# Shaping an antibody against an archaeal Sm domain-containing protein

An arginine stands on a strand of the target, offering a binder both a positive charge and a long stalk to lean against. A leucine and a tyrosine follow it, and nearby lies a helix studded with glutamates. This surface belongs to an Sm domain-containing protein from unclassified Candidatus Bathyarchaeota, and the binder is an antibody Fv.

Target sequence: MLRLAAVAGRRFFEELGQLINKTVQVEDSEGKVLEGVLLGYDANSMSICLGDVKGEKGTKVHRVFVYGSTIARISASERPFNLEGLAERLERVFPNMVRLYADAGIIVVMDKIRVNESGIVEGSGPAADRVRDIYERFISETA

Starting design: VH: QVQLVQSGAEVKKPGASVKVSCKAFGYNFTKDYIHWVRQAPGQGLEWVGWIDSKDGETNYAQKFQGRVTMTRDTSISTAYMELSRLRSDDTAVYYCARRTRYNVLLKIWGQGTMVTVSS VL: DIQMTQSPSSVSASVGDRVTIACRASESINGFLNWYQQRPGKAPQLLIYAAEILKSGVPSRFSGSGSGTDFTLTINSLQPEDFATYYCQQDSSSSYTFGGGTKLEIK

Predicted complex (target, then binder):
Amino acid sequence: MLRLAAVAGRRFFEELGQLINKTVQVEDSEGKVLEGVLLGYDANSMSICLGDVKGEKGTKVHRVFVYGSTIARISASERPFNLEGLAERLERVFPNMVRLYADAGIIVVMDKIRVNESGIVEGSGPAADRVRDIYERFISETA
Amino acid sequence: QVQLVQSGAEVKKPGASVKVSCKAFGYNFTKDYIHWVRQAPGQGLEWVGWIDSKDGETNYAQKFQGRVTMTRDTSISTAYMELSRLRSDDTAVYYCARRTRYNVLLKIWGQGTMVTVSS
Amino acid sequence: DIQMTQSPSSVSASVGDRVTIACRASESINGFLNWYQQRPGKAPQLLIYAAEILKSGVPSRFSGSGSGTDFTLTINSLQPEDFATYYCQQDSSSSYTFGGGTKLEIK
Repeated sequence: MLRLAAVAGRRFFEELGQLINKTVQVEDSEGKVLEGVLLGYDANSMSICLGDVKGEKGTKVHRVFVYGSTIARISASERPFNLEGLAERLERVFPNMVRLYADAGIIVVMDKIRVNESGIVEGSGPAADRVRDIYERFISETA
Repeated sequence: QVQLVQSGAEVKKPGASVKVSCKAFGYNFTKDYIHWVRQAPGQGLEWVGWIDSKDGETNYAQKFQGRVTMTRDTSISTAYMELSRLRSDDTAVYYCARRTRYNVLLKIWGQGTMVTVSS
Repeated sequence: DIQMTQSPSSVSASVGDRVTIACRASESINGFLNWYQQRPGKAPQLLIYAAEILKSGVPSRFSGSGSGTDFTLTINSLQPEDFATYYCQQDSSSSYTFGGGTKLEIK
């Protein structure tokens, strides 16, 4: 590897490297799209390794290696947390006690229990325990 | 793009009624509340009420009880505010604004409709 | 309906000044208070929500504080574009109410 070539490609491979262990979509030259976790890449050939790729009939393919010559596009999937869906679930248990601050990424329950995409961030006691149970069920159903 | 577009300016005589429309674009109208807020020339903001676009439930400020009627037509994503027995002090710009069912914030506002009441 | 009292009704200040606007609710609204900025001829724009959270894109020279019944909006290092009218508004109740407004005039 030449130092000049590494410098010339530095930003490209920095961005690609930041996608390691994240879900990406890979479109091939025929327009077919694969989705999986980016595990690695070969900078010389631009071939990549994907993990946990969705196969036919809902099966998971453990590893898929995609030859760089066949890749047209790699896209990073950003899947916003469905905070409105969680608020809807919480409303069923806590009628008229749920506030959604979507831009801040926060739900407030009973004016005191705060929930974000990572779970309960403020609040304790039996009501907070019920909120936690709802959150955990919501996460497992939408994972 | 999410936006609210209101009907044009109105000039009315005292004792008449006015009906202002607010058409929603770029989102699911039936998931929202439409609020109405007015502002007389040189004066502050005054909340009039809201309508639940889904089922038509309304909530009016006490000052407007008995004179305001809010309705909606979900087939054309439009909310309406009708104010009856108009007086000269009803001269104002009338704004519609939206919030979602759980999000209480009024982030998207219409352009406003000037209603002038003069004899 | 919950009554919101805003003070002062107007303030005259210079660029670079620090300005504080007060808002008082007739009963506890916890932290469920919003601040709006309105420029002449325009619809109001949300500035701060939940007493202290800046809406995305709002400059950091704006800040809000308070809970219960007493709230403040502070503008640090006033800029020419801050010349506007400011309103507090509570959403603790399903019947919203606004403060009377504070007109900020630049000397």

Every structure and outcome here comes from a structure prediction model, and no binding has been measured. Binder residues are marked VH or VL and numbered sequentially along each chain; unmarked residues belong to the target.

At the start, the third VH loop reaches across the helix and strand, while VL surrounds Arg99 and Tyr101. Each trial is compared with the parent sequence, meaning the best design up to that point.

## VH N103Q

VH Asn103 only grazes Leu100 and Ala102. What happens when its side chain grows by one carbon?

Predicted affinity is higher, and N103Q enters the parent sequence. The glutamine rests against Leu100, so the extra reach probably improves packing while preserving a polar tip.

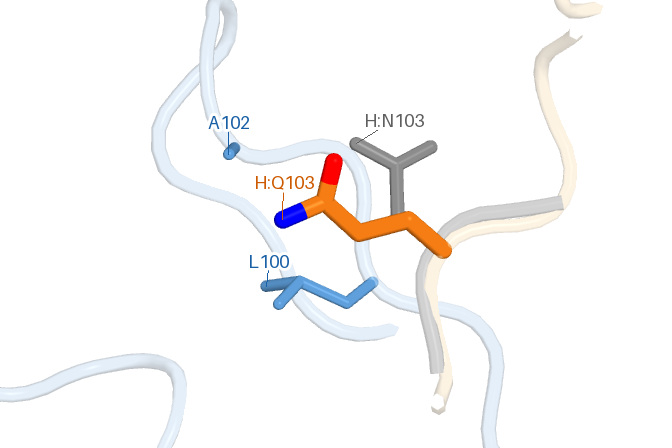
VH N103Q near Leu100 and Ala102, with the old side chain in gray, the new one in orange and target residues in blue. The close-ups each come from a single predicted structure, whose polar contacts are dashed; the discussion ignores those that don't recur across predictions.

## VH Y102K

VH Tyr102 lies against Ala87, Glu88 and Glu91 on the helix, and its backbone hydrogen-bonds to that of Leu100. How does lysine fare among these glutamates?

The variant has far lower predicted affinity and is dropped. No reliable pose emerges, so there are no contacts to interpret. Perhaps a thin, flexible, charged chain cannot replace the ring's packing, even with opposite charges nearby.

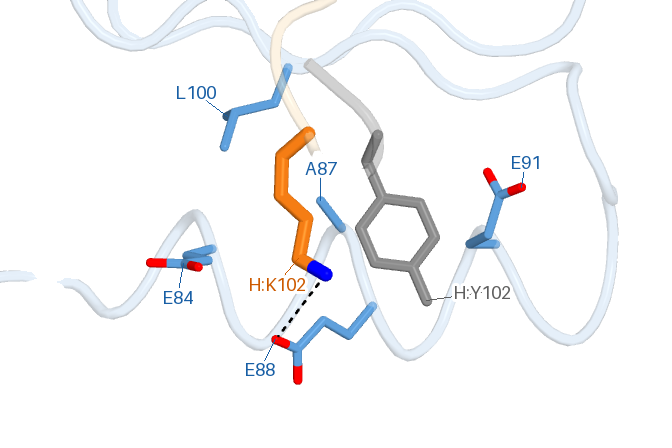
VH Y102K beside Ala87, Glu88, Glu91 and Leu100.

## VL G31F and F32K

VL Gly31 has no consistent contact, while VL Phe32 leans on Arg99 and Asp111. What if phenylalanine moves back one position and lysine takes its place?

Predicted affinity is much higher, and both substitutions are kept. In a shifted pose, VL Phe31 covers Tyr101, Val108 and Asp111. VL Lys32 forms a salt bridge with Asp111 and lies along Arg99 despite their like charges. Elsewhere, VH Lys31 pairs with Glu84. New hydrophobic burial and charge pairing may both contribute, but this trial cannot separate them.

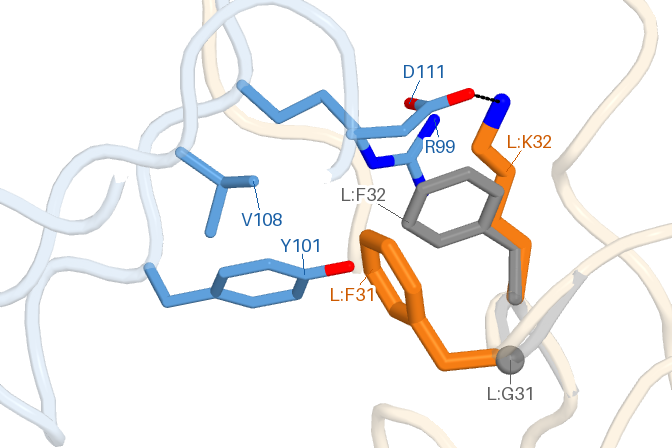
VL G31F and F32K with Arg99, Tyr101, Val108 and Asp111.

## VL D91E

VL Asp91 holds Arg99 through a salt bridge and a backbone hydrogen bond. Does it matter which acid does the job?

It does: with glutamate, predicted affinity is far lower, so aspartate stays. Both interactions with Arg99 survive, leaving the local contacts unable to explain the loss. Farther off, VH Lys31 releases Glu84 and VL Tyr49 gains a hydrogen bond to the Ala104 backbone. The longer acid may fit only at the cost of strain.

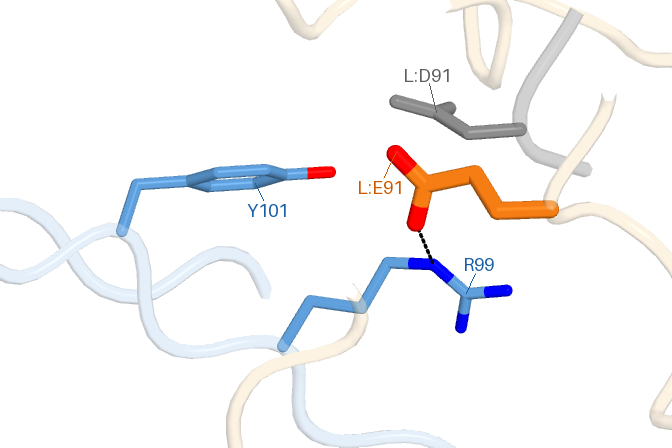
VL D91E next to Arg99 and Tyr101.

## VH K107Y with VL N30Y and F31M

VH Lys107 forms a salt bridge with Asp103, VL Asn30 hydrogen-bonds to Asp111, and VL Phe31 sits on Tyr101, Val108 and Asp111. What do two tyrosines and a methionine make of these spots?

Together they give much lower predicted affinity, and none is retained. The pose moves, with VH Tyr107 against Asp103 and VL Tyr30 against Asp111, each hydrogen-bonding to its partner's backbone. Other contacts appear too, but VL Met31 finds no stable partner. The additions apparently fail to repay the lost ring and salt bridge.

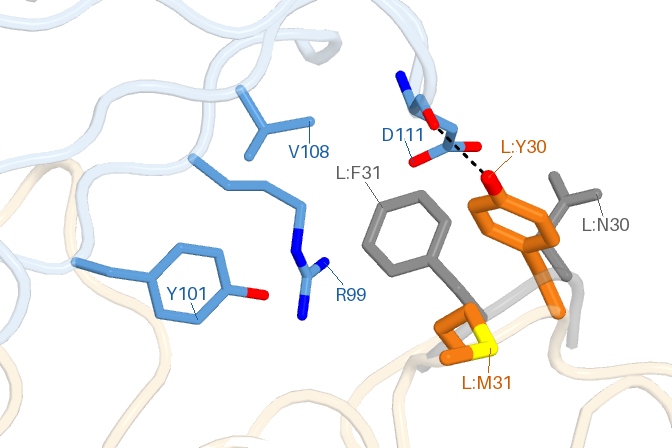
VL F31M and N30Y near Arg99, Tyr101, Val108 and Asp111.

## VH K107Y

What does tyrosine do when it replaces only VH Lys107, the partner of Asp103?

Predicted affinity is lower, and the parent sequence keeps lysine. The ring touches Asp103 but cannot pair with its charge, which is the likely cost. The link from VH Lys31 to Glu84 also goes, while VL Tyr49 gains a hydrogen bond to the Ala104 backbone. This loss is smaller than the previous one, suggesting that the VL substitutions added harm there.

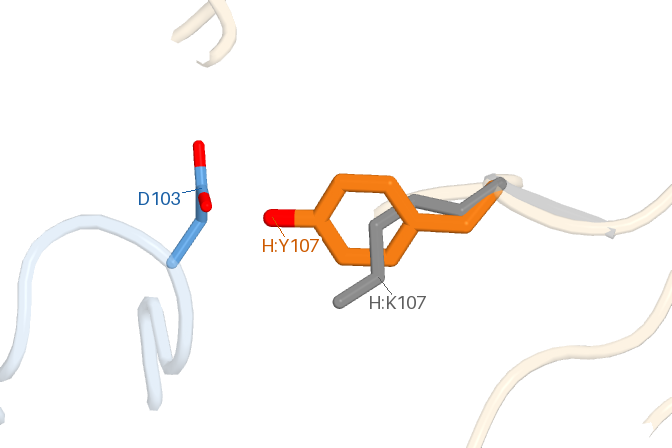
VH K107Y beside Asp103.

## VL I53L

VL Ile53 makes no lasting contact with the target. Does its isomer, leucine, behave differently?

Predicted affinity is essentially unchanged, and the parent sequence stays as it is. Leucine just brushes Ala104, presumably too lightly to matter.

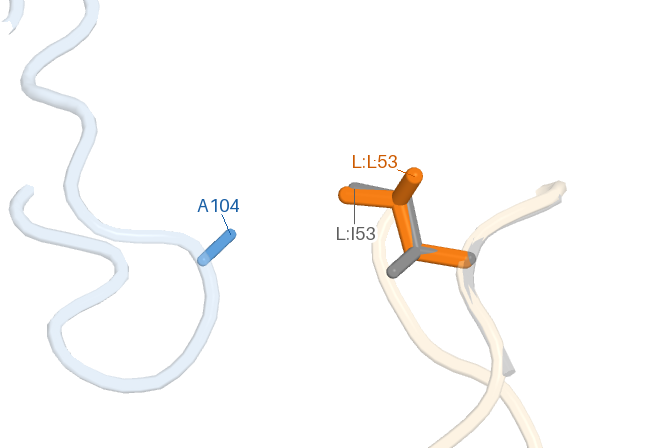
VL I53L near Ala104.

## VH Y102Q with VL F31K

VH Tyr102 rests on the helix, and VL Phe31 on the patch around Val108. Can glutamine and lysine stand in for these rings?

The pair is discarded, with far lower predicted affinity. In the altered pose, VH Gln102 keeps the backbone bond to Leu100 but meets only Ala87 on the helix. VL Lys31 has no firm contact, VH Val104 leaves Tyr101, and VH Lys31 leaves Glu84. Lost nonpolar packing at either substituted site could be responsible.

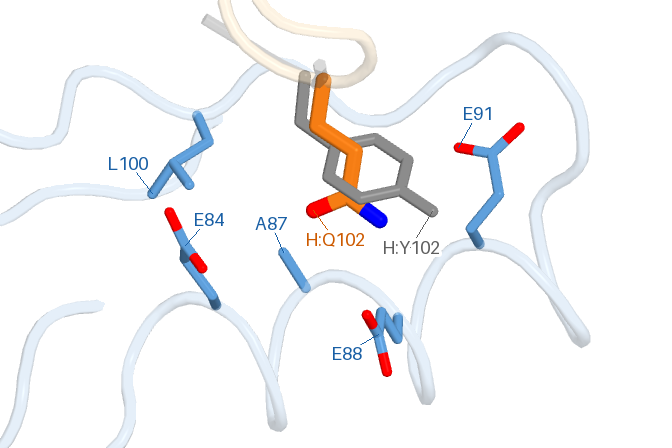
VH Y102Q with Ala87, Glu88, Glu91 and Leu100.

## VH R101K and Y102L with VL I53L

Neither VH Arg101 nor VL Ile53 engages the target steadily, whereas VH Tyr102 spans Ala87, Glu88 and Glu91. What comes of a lysine at the first position and leucines at the other two?

This combination has higher predicted affinity, and all three substitutions are carried forward. As the pose adjusts, VH Lys101 forms a salt bridge with Glu91. VH Leu102 retains the helix contacts and the backbone bond to Leu100, and also reaches Val98. Meanwhile, VH Lys31 loses Glu84 and VH Val104 loses Tyr101.

Since VL I53L was neutral alone and again only skims Ala104, the VH pair probably supplies the gain. A compact, branched side chain may nestle between helix and strand while its neighbor pairs with the acid.

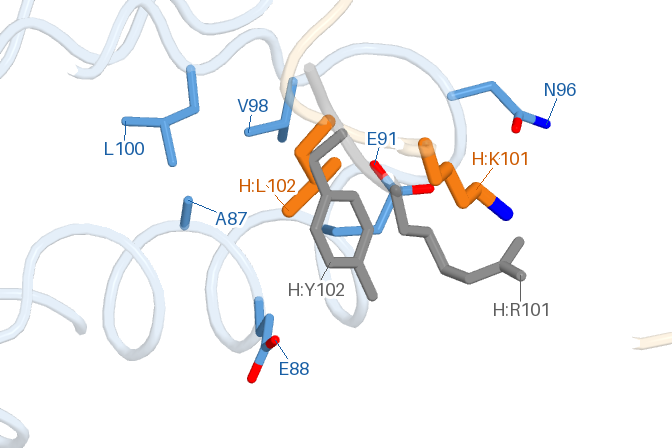
VH Y102L and R101K among Ala87, Glu88, Glu91, Val98 and Leu100.

## VH L102Y with VL Y49R

VH Leu102 touches the helix and Val98, and the framework residue VL Tyr49 lies on Tyr101 and Ala104. What if tyrosine returns to the first site while arginine takes the second?

Predicted affinity is much lower, so neither is adopted. VH Tyr102 meets the helix and Leu100 in a shifted pose but misses Val98. VL Arg49 keeps Tyr101, gives up Ala104 and pairs with Asp103, while VH Lys107 and VH Lys101 lose their salt bridges. The arginine may simply displace an existing partner of Asp103, though either substitution could contribute to the loss.

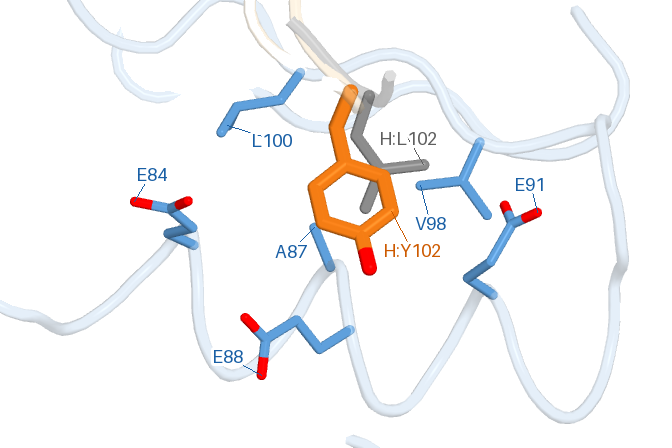
VH L102Y beside Ala87, Glu88, Glu91, Val98 and Leu100.

## VL Y49W

VL Tyr49 presents a single ring to Tyr101 and Ala104. How does the larger tryptophan compare?

It leaves predicted affinity far lower, and tyrosine remains. Tryptophan touches the same residues, but the pose changes, separating VH Lys101 from Glu91 and VH Leu102 from Val98. Extra bulk on VL seems to disturb the fit of VH across the interface.

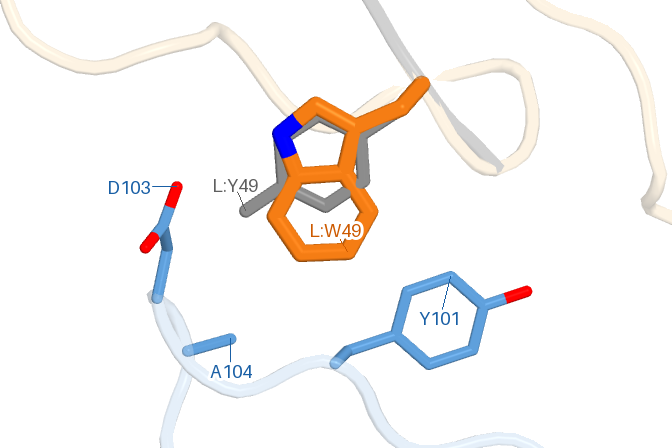
VL Y49W with Tyr101, Asp103 and Ala104.

## VL K32E and S92E

VL Lys32 pairs with Asp111 while lying against the positive Arg99, which VL Ser92 scarcely reaches. What happens when both become glutamate?

Lower predicted affinity results, and the pair is set aside. VL Glu32 does form a salt bridge with Arg99, but both new acids sit near the negative Asp111, and VL Phe31 loses a contact it has with Arg99 in the parent sequence. Turning Asp111 from a partner into a source of repulsion likely outweighs the new attraction.

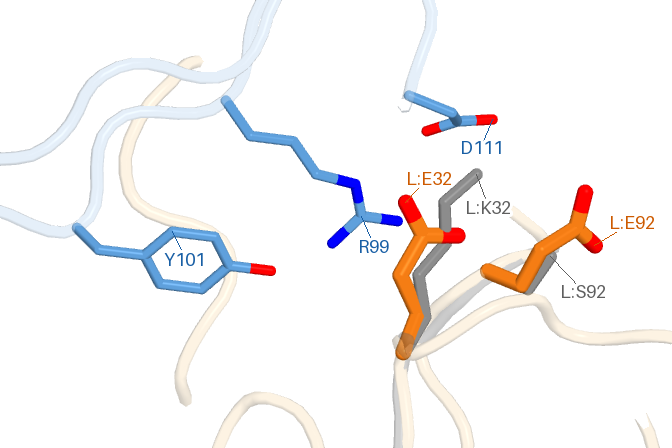
VL K32E and S92E around Arg99, Tyr101 and Asp111.

## VH L102D and L105E

VH Leu102 sits against the helix and Val98, and VH Leu105 against Tyr101. How do acids fare in their places?

Predicted affinity ends up far lower, so both leucines stay. The pose shifts, leaving VH Asp102 on Leu100 without the backbone bond and VH Glu105 hardly reaching Tyr101. Neighboring loop residues lose contacts too, although VL Glu52 finds Arg114. Acids are costly to bury, and the helix glutamates probably repel the aspartate as well.

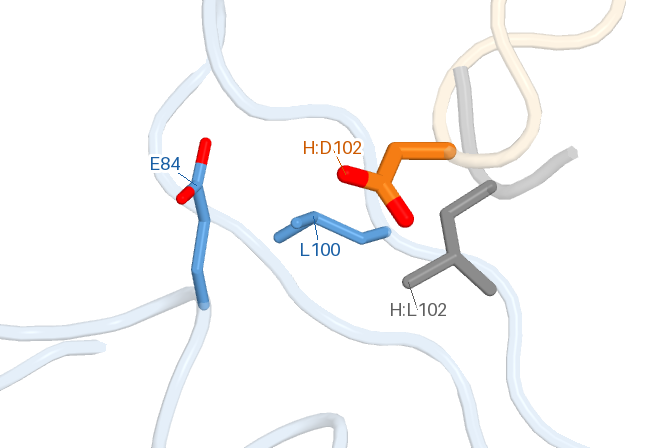
VH L102D with Glu84 and Leu100.

## VL L53K and D91Y

VL Leu53 lightly touches Ala104, while VL Asp91 pairs with Arg99. What follows when they become lysine and tyrosine?

With much lower predicted affinity and no dependable pose, this variant is not kept. Removing the acid that partners Arg99 is the likelier cause, but a contribution from the lysine cannot be excluded.

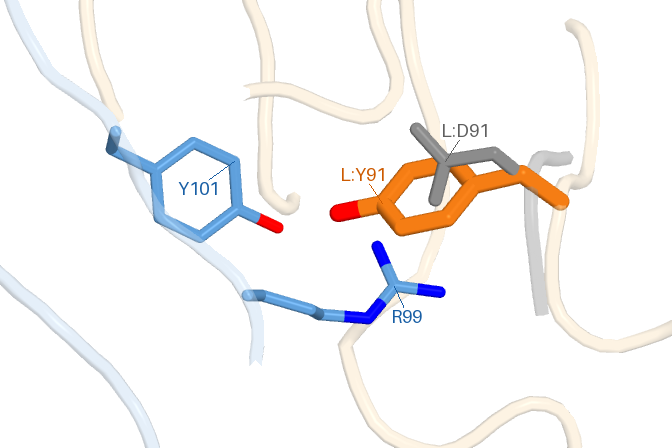
VL D91Y overlaid on the parent sequence's pose, beside Arg99 and Tyr101.

## VL F31R

VL Phe31 contacts Arg99, Tyr101, Val108 and Asp111. How does arginine suit this mixture of charged and nonpolar neighbors?

Predicted affinity is far lower, and phenylalanine is retained. The pose moves, and VL Arg31 ends up off the patch, near the like-charged Arg114. Methionine and lysine also failed to settle here, which suggests that the patch favors a flat, hydrophobic ring.

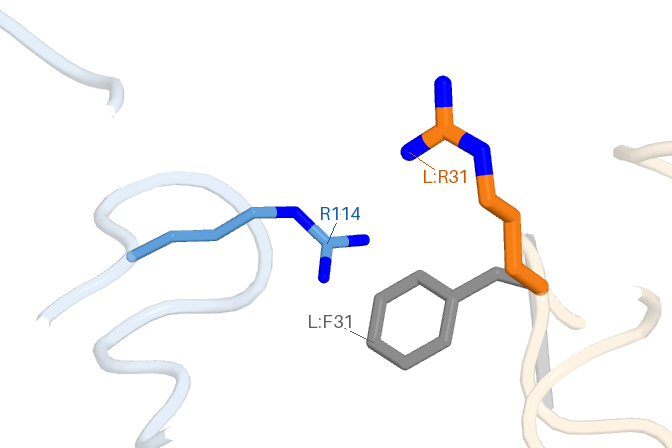
VL F31R near Arg114.

## The resulting design

The best design overall comes from the trial combining VH R101K and Y102L with VL I53L. It also inherits VH N103Q and VL G31F and F32K. Its predicted affinity is much higher than that of the starting design, and its interface is modelled with confidence.

Final sequence: VH: QVQLVQSGAEVKKPGASVKVSCKAFGYNFTKDYIHWVRQAPGQGLEWVGWIDSKDGETNYAQKFQGRVTMTRDTSISTAYMELSRLRSDDTAVYYCARRTKLQVLLKIWGQGTMVTVSS VL: DIQMTQSPSSVSASVGDRVTIACRASESINFKLNWYQQRPGKAPQLLIYAAELLKSGVPSRFSGSGSGTDFTLTINSLQPEDFATYYCQQDSSSSYTFGGGTKLEIK

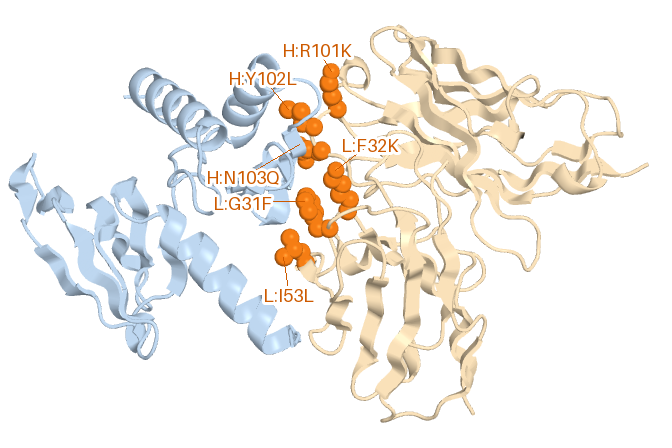
The whole final complex, with the target in pale blue, the binder in pale orange and side chains that differ from the start as orange spheres.

## What this target wants from a binder

The predictions favor nonpolar packing along the strand from Val98 to Tyr101. On VH, that means leucine at position 102, tucked against the helix and Val98 with its backbone bonded to Leu100. Tyrosine is workable there, whereas every variant with a lysine, glutamine or aspartate at that position fares much worse. VH Gln103, Val104 and Leu105 continue the packing. On VL, the preference is for phenylalanine at 31, and for Tyr101 to meet VL Tyr49, with VL Ala50 alongside. Isoleucine and leucine serve about equally at VL 53.

Around this core, the favored design matches charges: VH Lys101 with Glu91, VH Lys107 with Asp103, VL Lys32 with Asp111, and the short acid VL Asp91 with Arg99.

The predictions argue against acids in place of the VH loop leucines or close to Asp111, flexible chains at VL 31, and larger side chains at VL 49 or 91. At those last two positions, even a substitution that keeps its local contacts can sharply lower predicted affinity, so size needs as much attention as chemistry.